# Shaping a nanobody against a bacterial nucleotidyltransferase domain protein

A phenylalanine projects from a helix of the target, a bacterial nucleotidyltransferase domain-containing protein, at a site that mixes hydrophobic and charged side chains. Every structure and binding outcome here comes from computation, not experiment.

Target: MDDTYIYSLAEEIKRKFNPEKIILFGSYAYGTPGEDSDIDLLVIMDTDLSVKEQAFLIRRELNSSIPIDILVKTPGEIEERFKLGDFFIKKIIEKGIVL

Starting nanobody: EVQLVESGGGVVQPGGSLRLSCAASGSIYRINLMAWYRQAPGKQRELVALIFLGTIIISADSVKGRFTISRVNAKDTVYLQMNSLRPEDTALYYCYMVSQNGLSPSDYWGQGTLVTVSS

Modelled complex:
């Protein structure tokens, strides 16, 4: 995968939504992506919308030939899930790629 | 080659204080996570506190209000200020850092510094 493409997606999200952070996870971060692999992005931001609505808005604004999966979490949710021992969140924080 | 060098451990009375520090030696690229973990004999290693991306601080409930993690922005150094120490804080304390060069993350563990809290 061309690193430039992944960074360009992150820059578009930064420009349009001004998140706290964007983290690449999943096969593009830790594995070997296949033809059907999604680009998995965790977007950490505060929002007045539900996190699922915010994720939909972000995905709608992106044009990508590769499927993108957007997950939105607030900073407080990250802290809460980490403290609860959420392995998924812990792996993203410890092994994900900050964009 | 990068190595994490911890210091500040020792023997202290209950109610006392210690300040741990950890510095990266060698060339380390952007550090996204700095943390302290601890392991008491016969127990699993557990998180004490971390700083993620300079803004998200997570501390174990058992140390909240007593231990403070901090960093100096211009240095690859993380501190753990440990106040009101208790015998159950006795453990080997490990520094942990995650760095990133482009899309290539690397993690590093220190060798540990022993903290003993006994009367």

Numbering runs sequentially along each chain, without an antibody scheme. Swaps are always in the nanobody, and each variant is built on and compared with the best design so far.

## Leucine 33 to phenylalanine

Q: Leu33 in CDR1 rests against target Ile93. How does phenylalanine fare?

A: The swap is expected to hurt. The ring keeps Ile93 and adds target Glu94, so the contacts alone do not explain the setback.

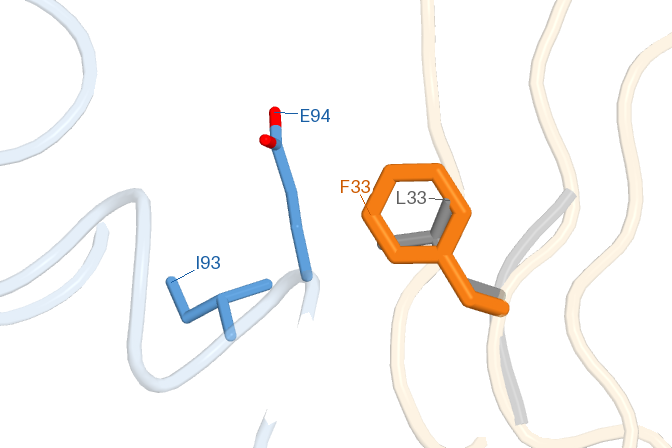
Leucine 33 to phenylalanine beside target Ile93 and Glu94, with the old side chain gray, the new one orange and target residues blue. The close-ups each come from a single predicted structure, whose polar contacts are dashed; the text goes by what most predictions agree on, which may be fewer bonds.

## Asparagine 32 to arginine, phenylalanine 52 to isoleucine

Q: Asn32 in CDR1 touches target Val98, and Phe52 in CDR2 meets target Ile23 and Ile93. What if they become arginine and isoleucine?

A: This variant is less likely to bind, by the model. Its placement on the target is uncertain, and either swap could be responsible.

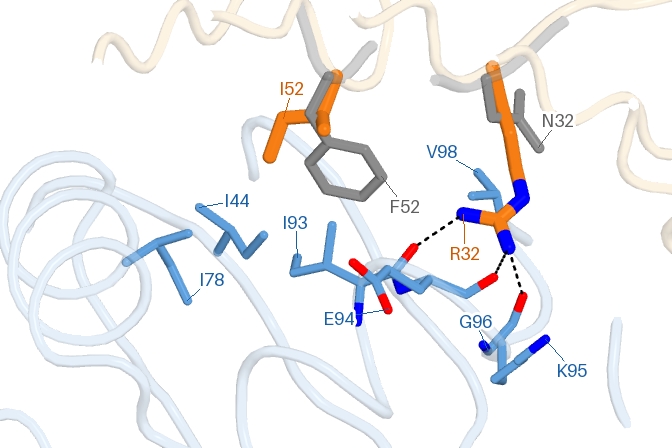
Asparagine 32 to arginine and phenylalanine 52 to isoleucine, near target Ile93 and Val98.

## Leucine 53 to proline, glycine 102 to lysine

Q: Leu53 in CDR2 contacts target Lys21 and Val98, while the Gly102 backbone in CDR3 hydrogen-bonds to target Tyr7. How do proline and lysine compare?

A: The pair is predicted to hurt. Lys102 keeps the backbone bond, but Pro53 only grazes Lys21. Neighboring contacts shift too, so proline may reshape CDR2, though neither swap is isolated.

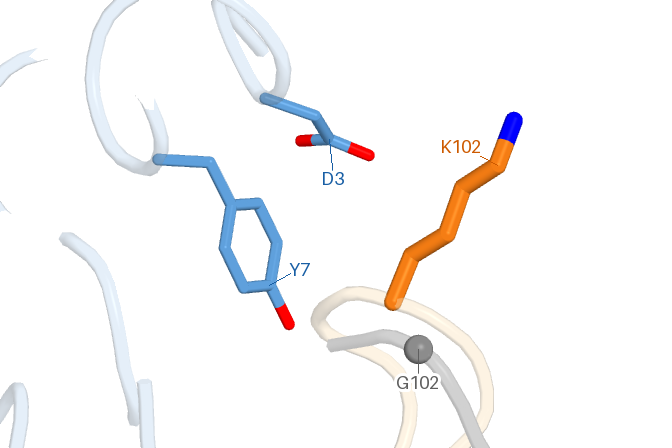
Glycine 102 to lysine, near target Asp3 and Tyr7.

## Isoleucine 58 to valine

Q: Ile58 in CDR2 lies against target Glu79 and Phe82. Does shortening it to valine matter?

A: Predicted binding hardly changes. Valine keeps both partners and adds target Lys83, suggesting that a smaller branched side chain suffices.

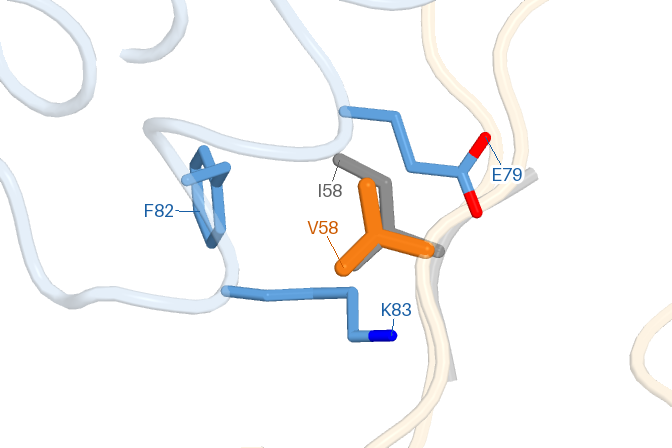
Isoleucine 58 to valine, with target Glu79, Phe82 and Lys83.

## Proline 105 to leucine

Q: Pro105 in CDR3 sits on target Ile97. What does leucine do?

A: It is expected to help, and is carried forward. Leucine holds Ile97 and reaches target Lys95, probably covering the hydrocarbon part of that lysine.

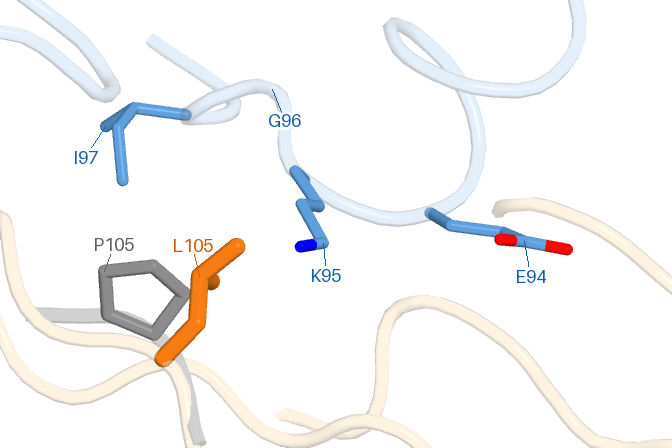
Proline 105 to leucine, beside target Lys95 and Ile97.

## Valine 98 to isoleucine, leucine 103 to phenylalanine

Q: In CDR3, the nanobody's Val98 brushes target Glu94, and Leu103 contacts target Asp3 and Tyr7. What about isoleucine and phenylalanine, respectively?

A: The model finds this variant more likely to bind, and both swaps stay. Ile98 settles against Glu94, while Phe103 adds target Ile6, Leu24, Ile97 and Leu99. The ring appears to fill a hydrophobic pocket, but this variant cannot divide the credit.

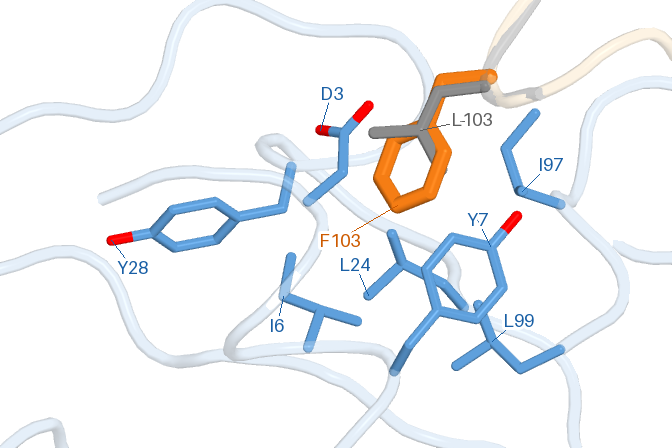
Leucine 103 to phenylalanine, among target Ile6, Tyr7, Leu24 and Leu99.

## Isoleucine 57 to tyrosine

Q: Ile57 in CDR2 only skims target Glu79. How does tyrosine compare?

A: The prediction is about the same. Tyrosine makes equally little contact, so the position seems peripheral.

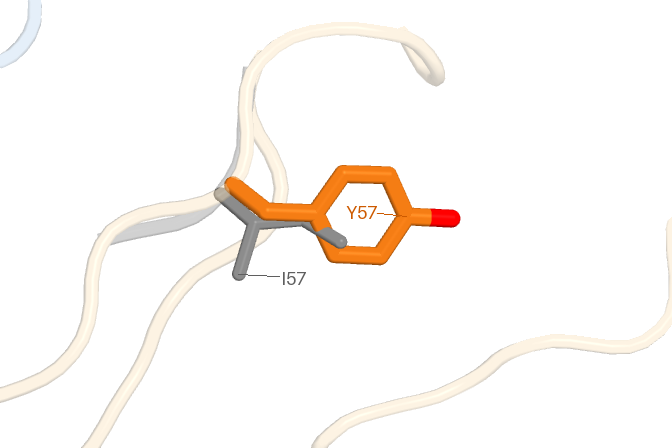
Isoleucine 57 to tyrosine, with no target residue close enough to draw.

## Leucine 105 to tyrosine

Q: Leu105 lies against target Lys95 and Ile97. What happens with tyrosine?

A: Binding becomes far less likely, by the model. Tyrosine touches and hydrogen-bonds to Lys95 but loses Ile97. Its rigid ring may fit poorly where leucine sits well.

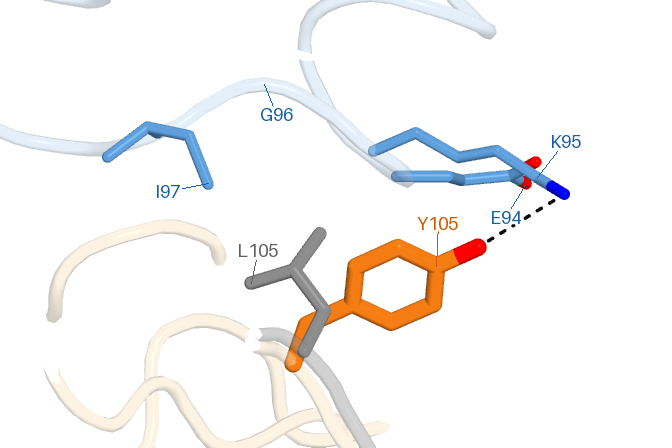
Leucine 105 to tyrosine, beside target Lys95 and Ile97.

## Phenylalanine 103 to valine

Q: Phe103 contacts target Asp3, Ile6, Tyr7, Leu24, Ile97 and Leu99. How does valine fare?

A: This swap is expected to hurt. Only the Ile97 contact survives, presumably because valine is too short to fill the pocket.

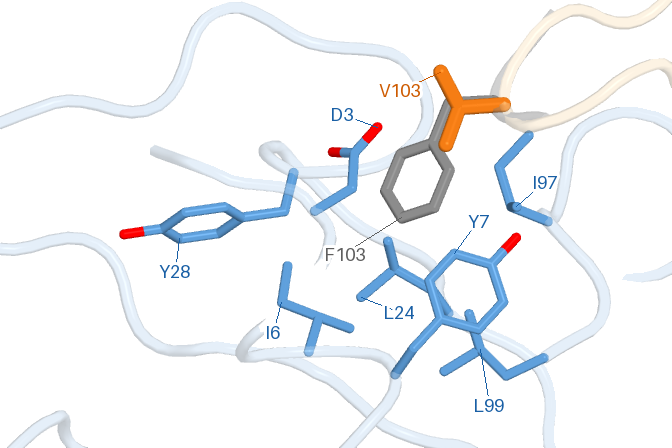
Phenylalanine 103 to valine, near target Tyr7, Leu24 and Ile97.

## Leucine 53 to tyrosine, phenylalanine 103 to leucine

Q: Leu53 meets target Lys21 and Val98, and Phe103 occupies the pocket by target Leu24. What if they become tyrosine and leucine?

A: Together they are expected to hurt greatly. Tyr53 loses Val98, and Leu103 loses target Ile6, Leu24 and Leu99. Reduced hydrophobic contact at either position could contribute.

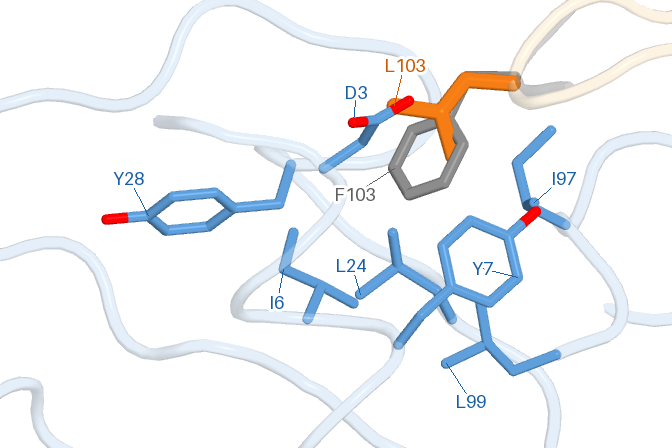
Phenylalanine 103 to leucine, near target Ile6, Leu24 and Leu99.

## Arginine 30 to tyrosine

Q: Arg30 in CDR1 touches target Val98 and hydrogen-bonds to its backbone. What does tyrosine change?

A: Modelled binding stays level. Tyrosine still touches Val98 and bonds to target Lys21 instead, apparently an even trade.

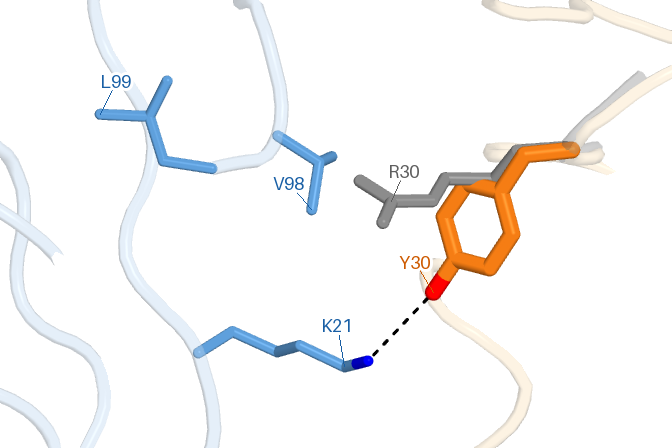
Arginine 30 to tyrosine, with target Lys21 and Val98.

## Isoleucine 58 to proline

Q: Ile58 now contacts target Glu79, Phe82 and Lys83. How does proline compare?

A: The model rates this variant much less likely to bind. Proline keeps only Lys83, and although nanobody Ile57 picks up Phe82, nanobody Asp61 loses its salt bridge to Lys83. Since valine is tolerated, backbone distortion is a likelier cause than size.

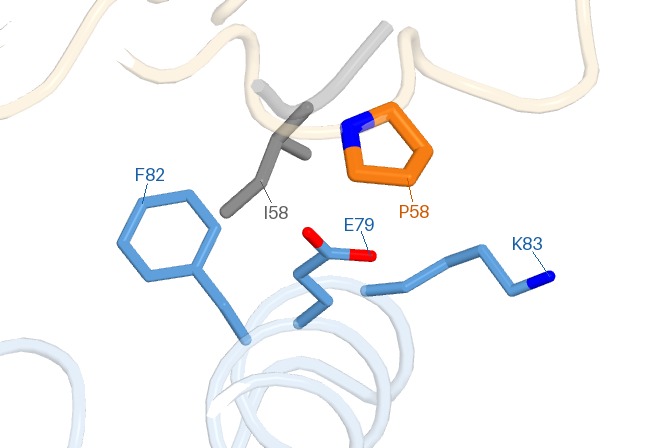
Isoleucine 58 to proline, with target Glu79, Phe82 and Lys83.

## Leucine 53 to serine

Q: Leu53 rests on target Lys21 and Val98. What follows from a small, polar serine?

A: Little changes in predicted binding. Serine touches and hydrogen-bonds to Lys21, nanobody Phe52 takes up Val98, and nanobody Thr55 bonds to target Glu20. These gains may offset the lost leucine.

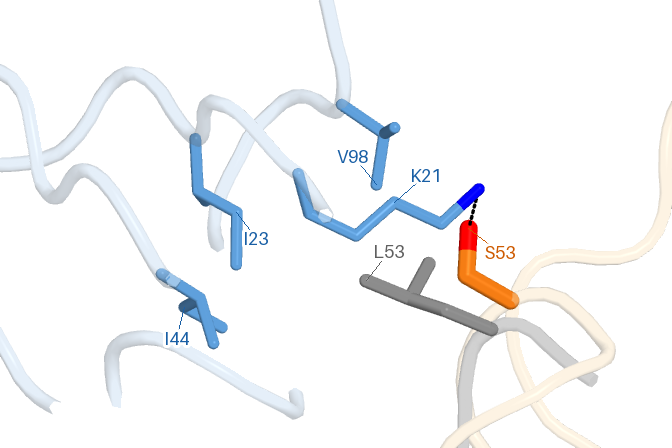
Leucine 53 to serine, near target Lys21 and Val98.

## Serine 104 to methionine

Q: Ser104 in CDR3 grazes target Ile97. Does methionine make a difference?

A: Essentially none, by the model. Methionine finds no consistent partner and may point toward solvent.

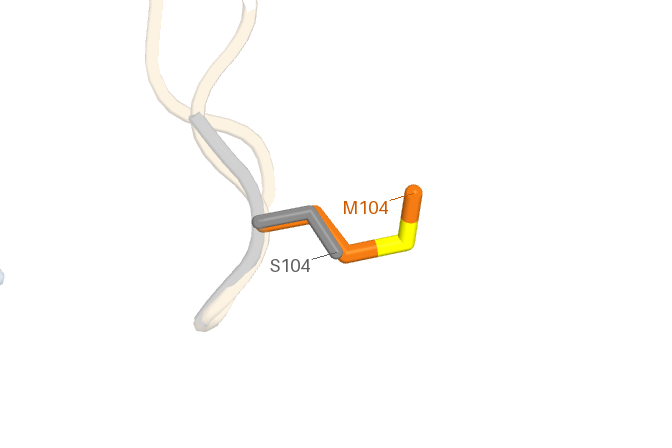
Serine 104 to methionine, with no target residue near enough to show.

## Serine 59 to threonine

Q: Ser59 in CDR2 lightly brushes target Lys83. What about threonine?

A: The variant is about as likely to bind, by the model. A hydrogen bond forms with Lys83, but it involves backbone and seems to add little.

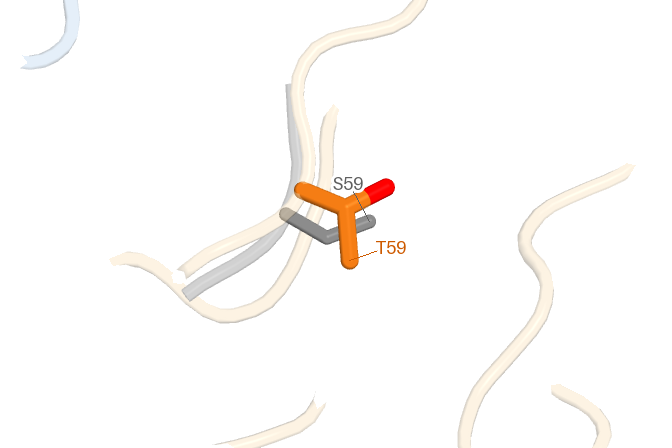
Serine 59 to threonine, with no target residue within drawing range.

## Leucine 105 to phenylalanine

Q: Leu105 covers target Lys95 and Ile97. How does phenylalanine do?

A: It is expected to hurt severely. The ring keeps both partners and adds target Gly96, so lost contacts are not the explanation. Taken with tyrosine, this suggests that aromatic shapes fit badly here.

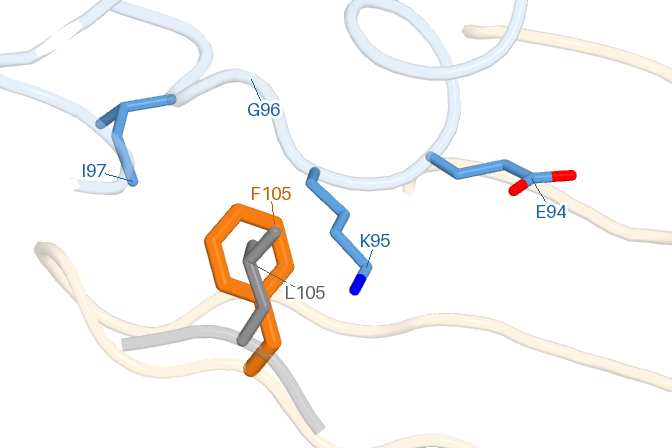
Leucine 105 to phenylalanine, beside target Lys95, Gly96 and Ile97.

## Phenylalanine 103 to isoleucine

Q: Phe103 reaches target Ile6, Leu24 and Leu99 within its pocket. What does isoleucine do?

A: The model makes binding less likely. Isoleucine merely skims target Asp3 and Ile97. As with valine, hydrophobicity without the ring's reach seems insufficient.

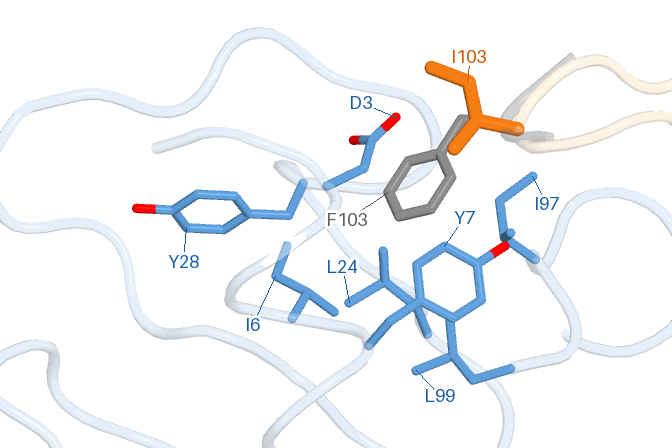
Phenylalanine 103 to isoleucine, near target Asp3, Leu24 and Ile97.

## Phenylalanine 52 to leucine, glycine 102 to tyrosine

Q: Phe52 meets target Ile23 and Ile93, while Gly102 now only brushes target Tyr7 and Ile97. How do leucine and tyrosine fare?

A: The combination is expected to hurt. Tyr102 settles on target Asp3 and Tyr7, but Leu52 holds no lasting contact. Losing the ring at 52 is a plausible cause, though not an isolated one.

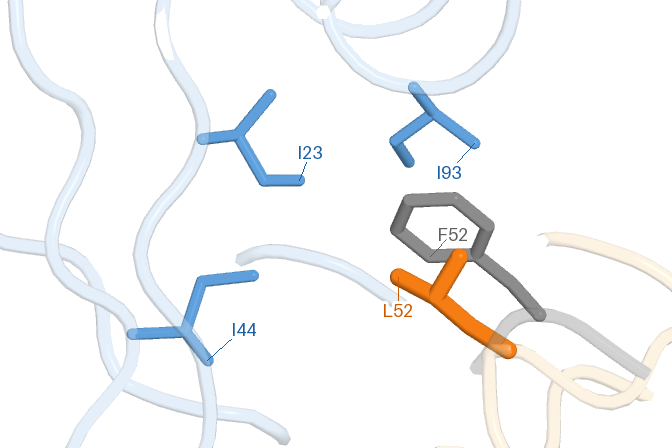
Phenylalanine 52 to leucine, near target Ile23, Ile44 and Ile93.

## Phenylalanine 52 to tryptophan

Q: Phe52 lies against target Ile23 and Ile93. What happens with tryptophan?

A: This variant is more likely to bind, by the model, and is kept. Tryptophan adds target Ile44, Ile78 and Ile92, although nanobody Leu53 loses target Val98. The larger ring probably fills this isoleucine-lined hollow more completely.

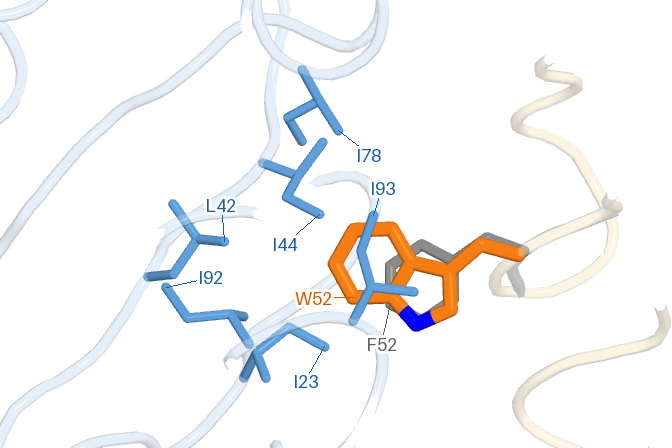
Phenylalanine 52 to tryptophan, among target Ile23, Ile44, Ile78, Ile92 and Ile93.

## The resulting design

The overall best carries phenylalanine 52 to tryptophan, valine 98 to isoleucine, leucine 103 to phenylalanine and proline 105 to leucine. By the model, it is far more likely to bind than the starting nanobody, and its interface is predicted with confidence.

Sequence: EVQLVESGGGVVQPGGSLRLSCAASGSIYRINLMAWYRQAPGKQRELVALIWLGTIIISADSVKGRFTISRVNAKDTVYLQMNSLRPEDTALYYCYMISQNGFSLSDYWGQGTLVTVSS

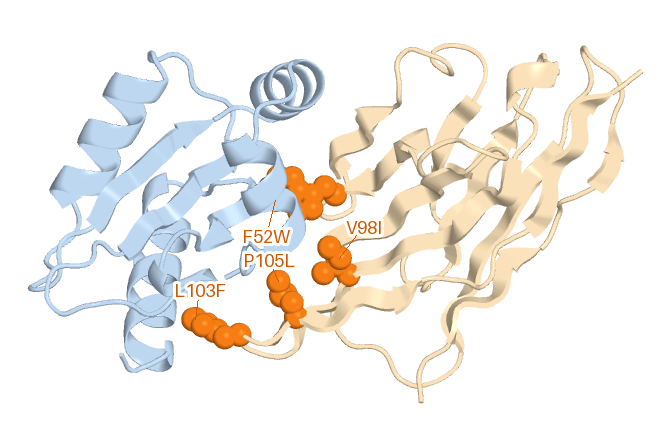
The whole complex, with the target pale blue, the nanobody pale orange and side chains that differ from the start as orange spheres.

## What this target wants

The predictions favor large aromatic side chains at two nanobody positions: tryptophan at 52, in the target's isoleucine cluster, and phenylalanine at 103, in the pocket lined by target Ile6, Leu24 and Leu99. At 105 they favor leucine, lying across target Lys95 and Ile97. Isoleucine or valine suits position 58, against target Phe82, and leucine is preferred to phenylalanine at 33. Nanobody Ile98 meets target Glu94, but its separate contribution is untested.

Nanobody positions 30, 53, 57, 59 and 104 each tolerate a swap with no predicted gain. The model argues against aromatic rings at 105, proline at 58, smaller aliphatic side chains at 103 and, less certainly, giving up the ring at 52.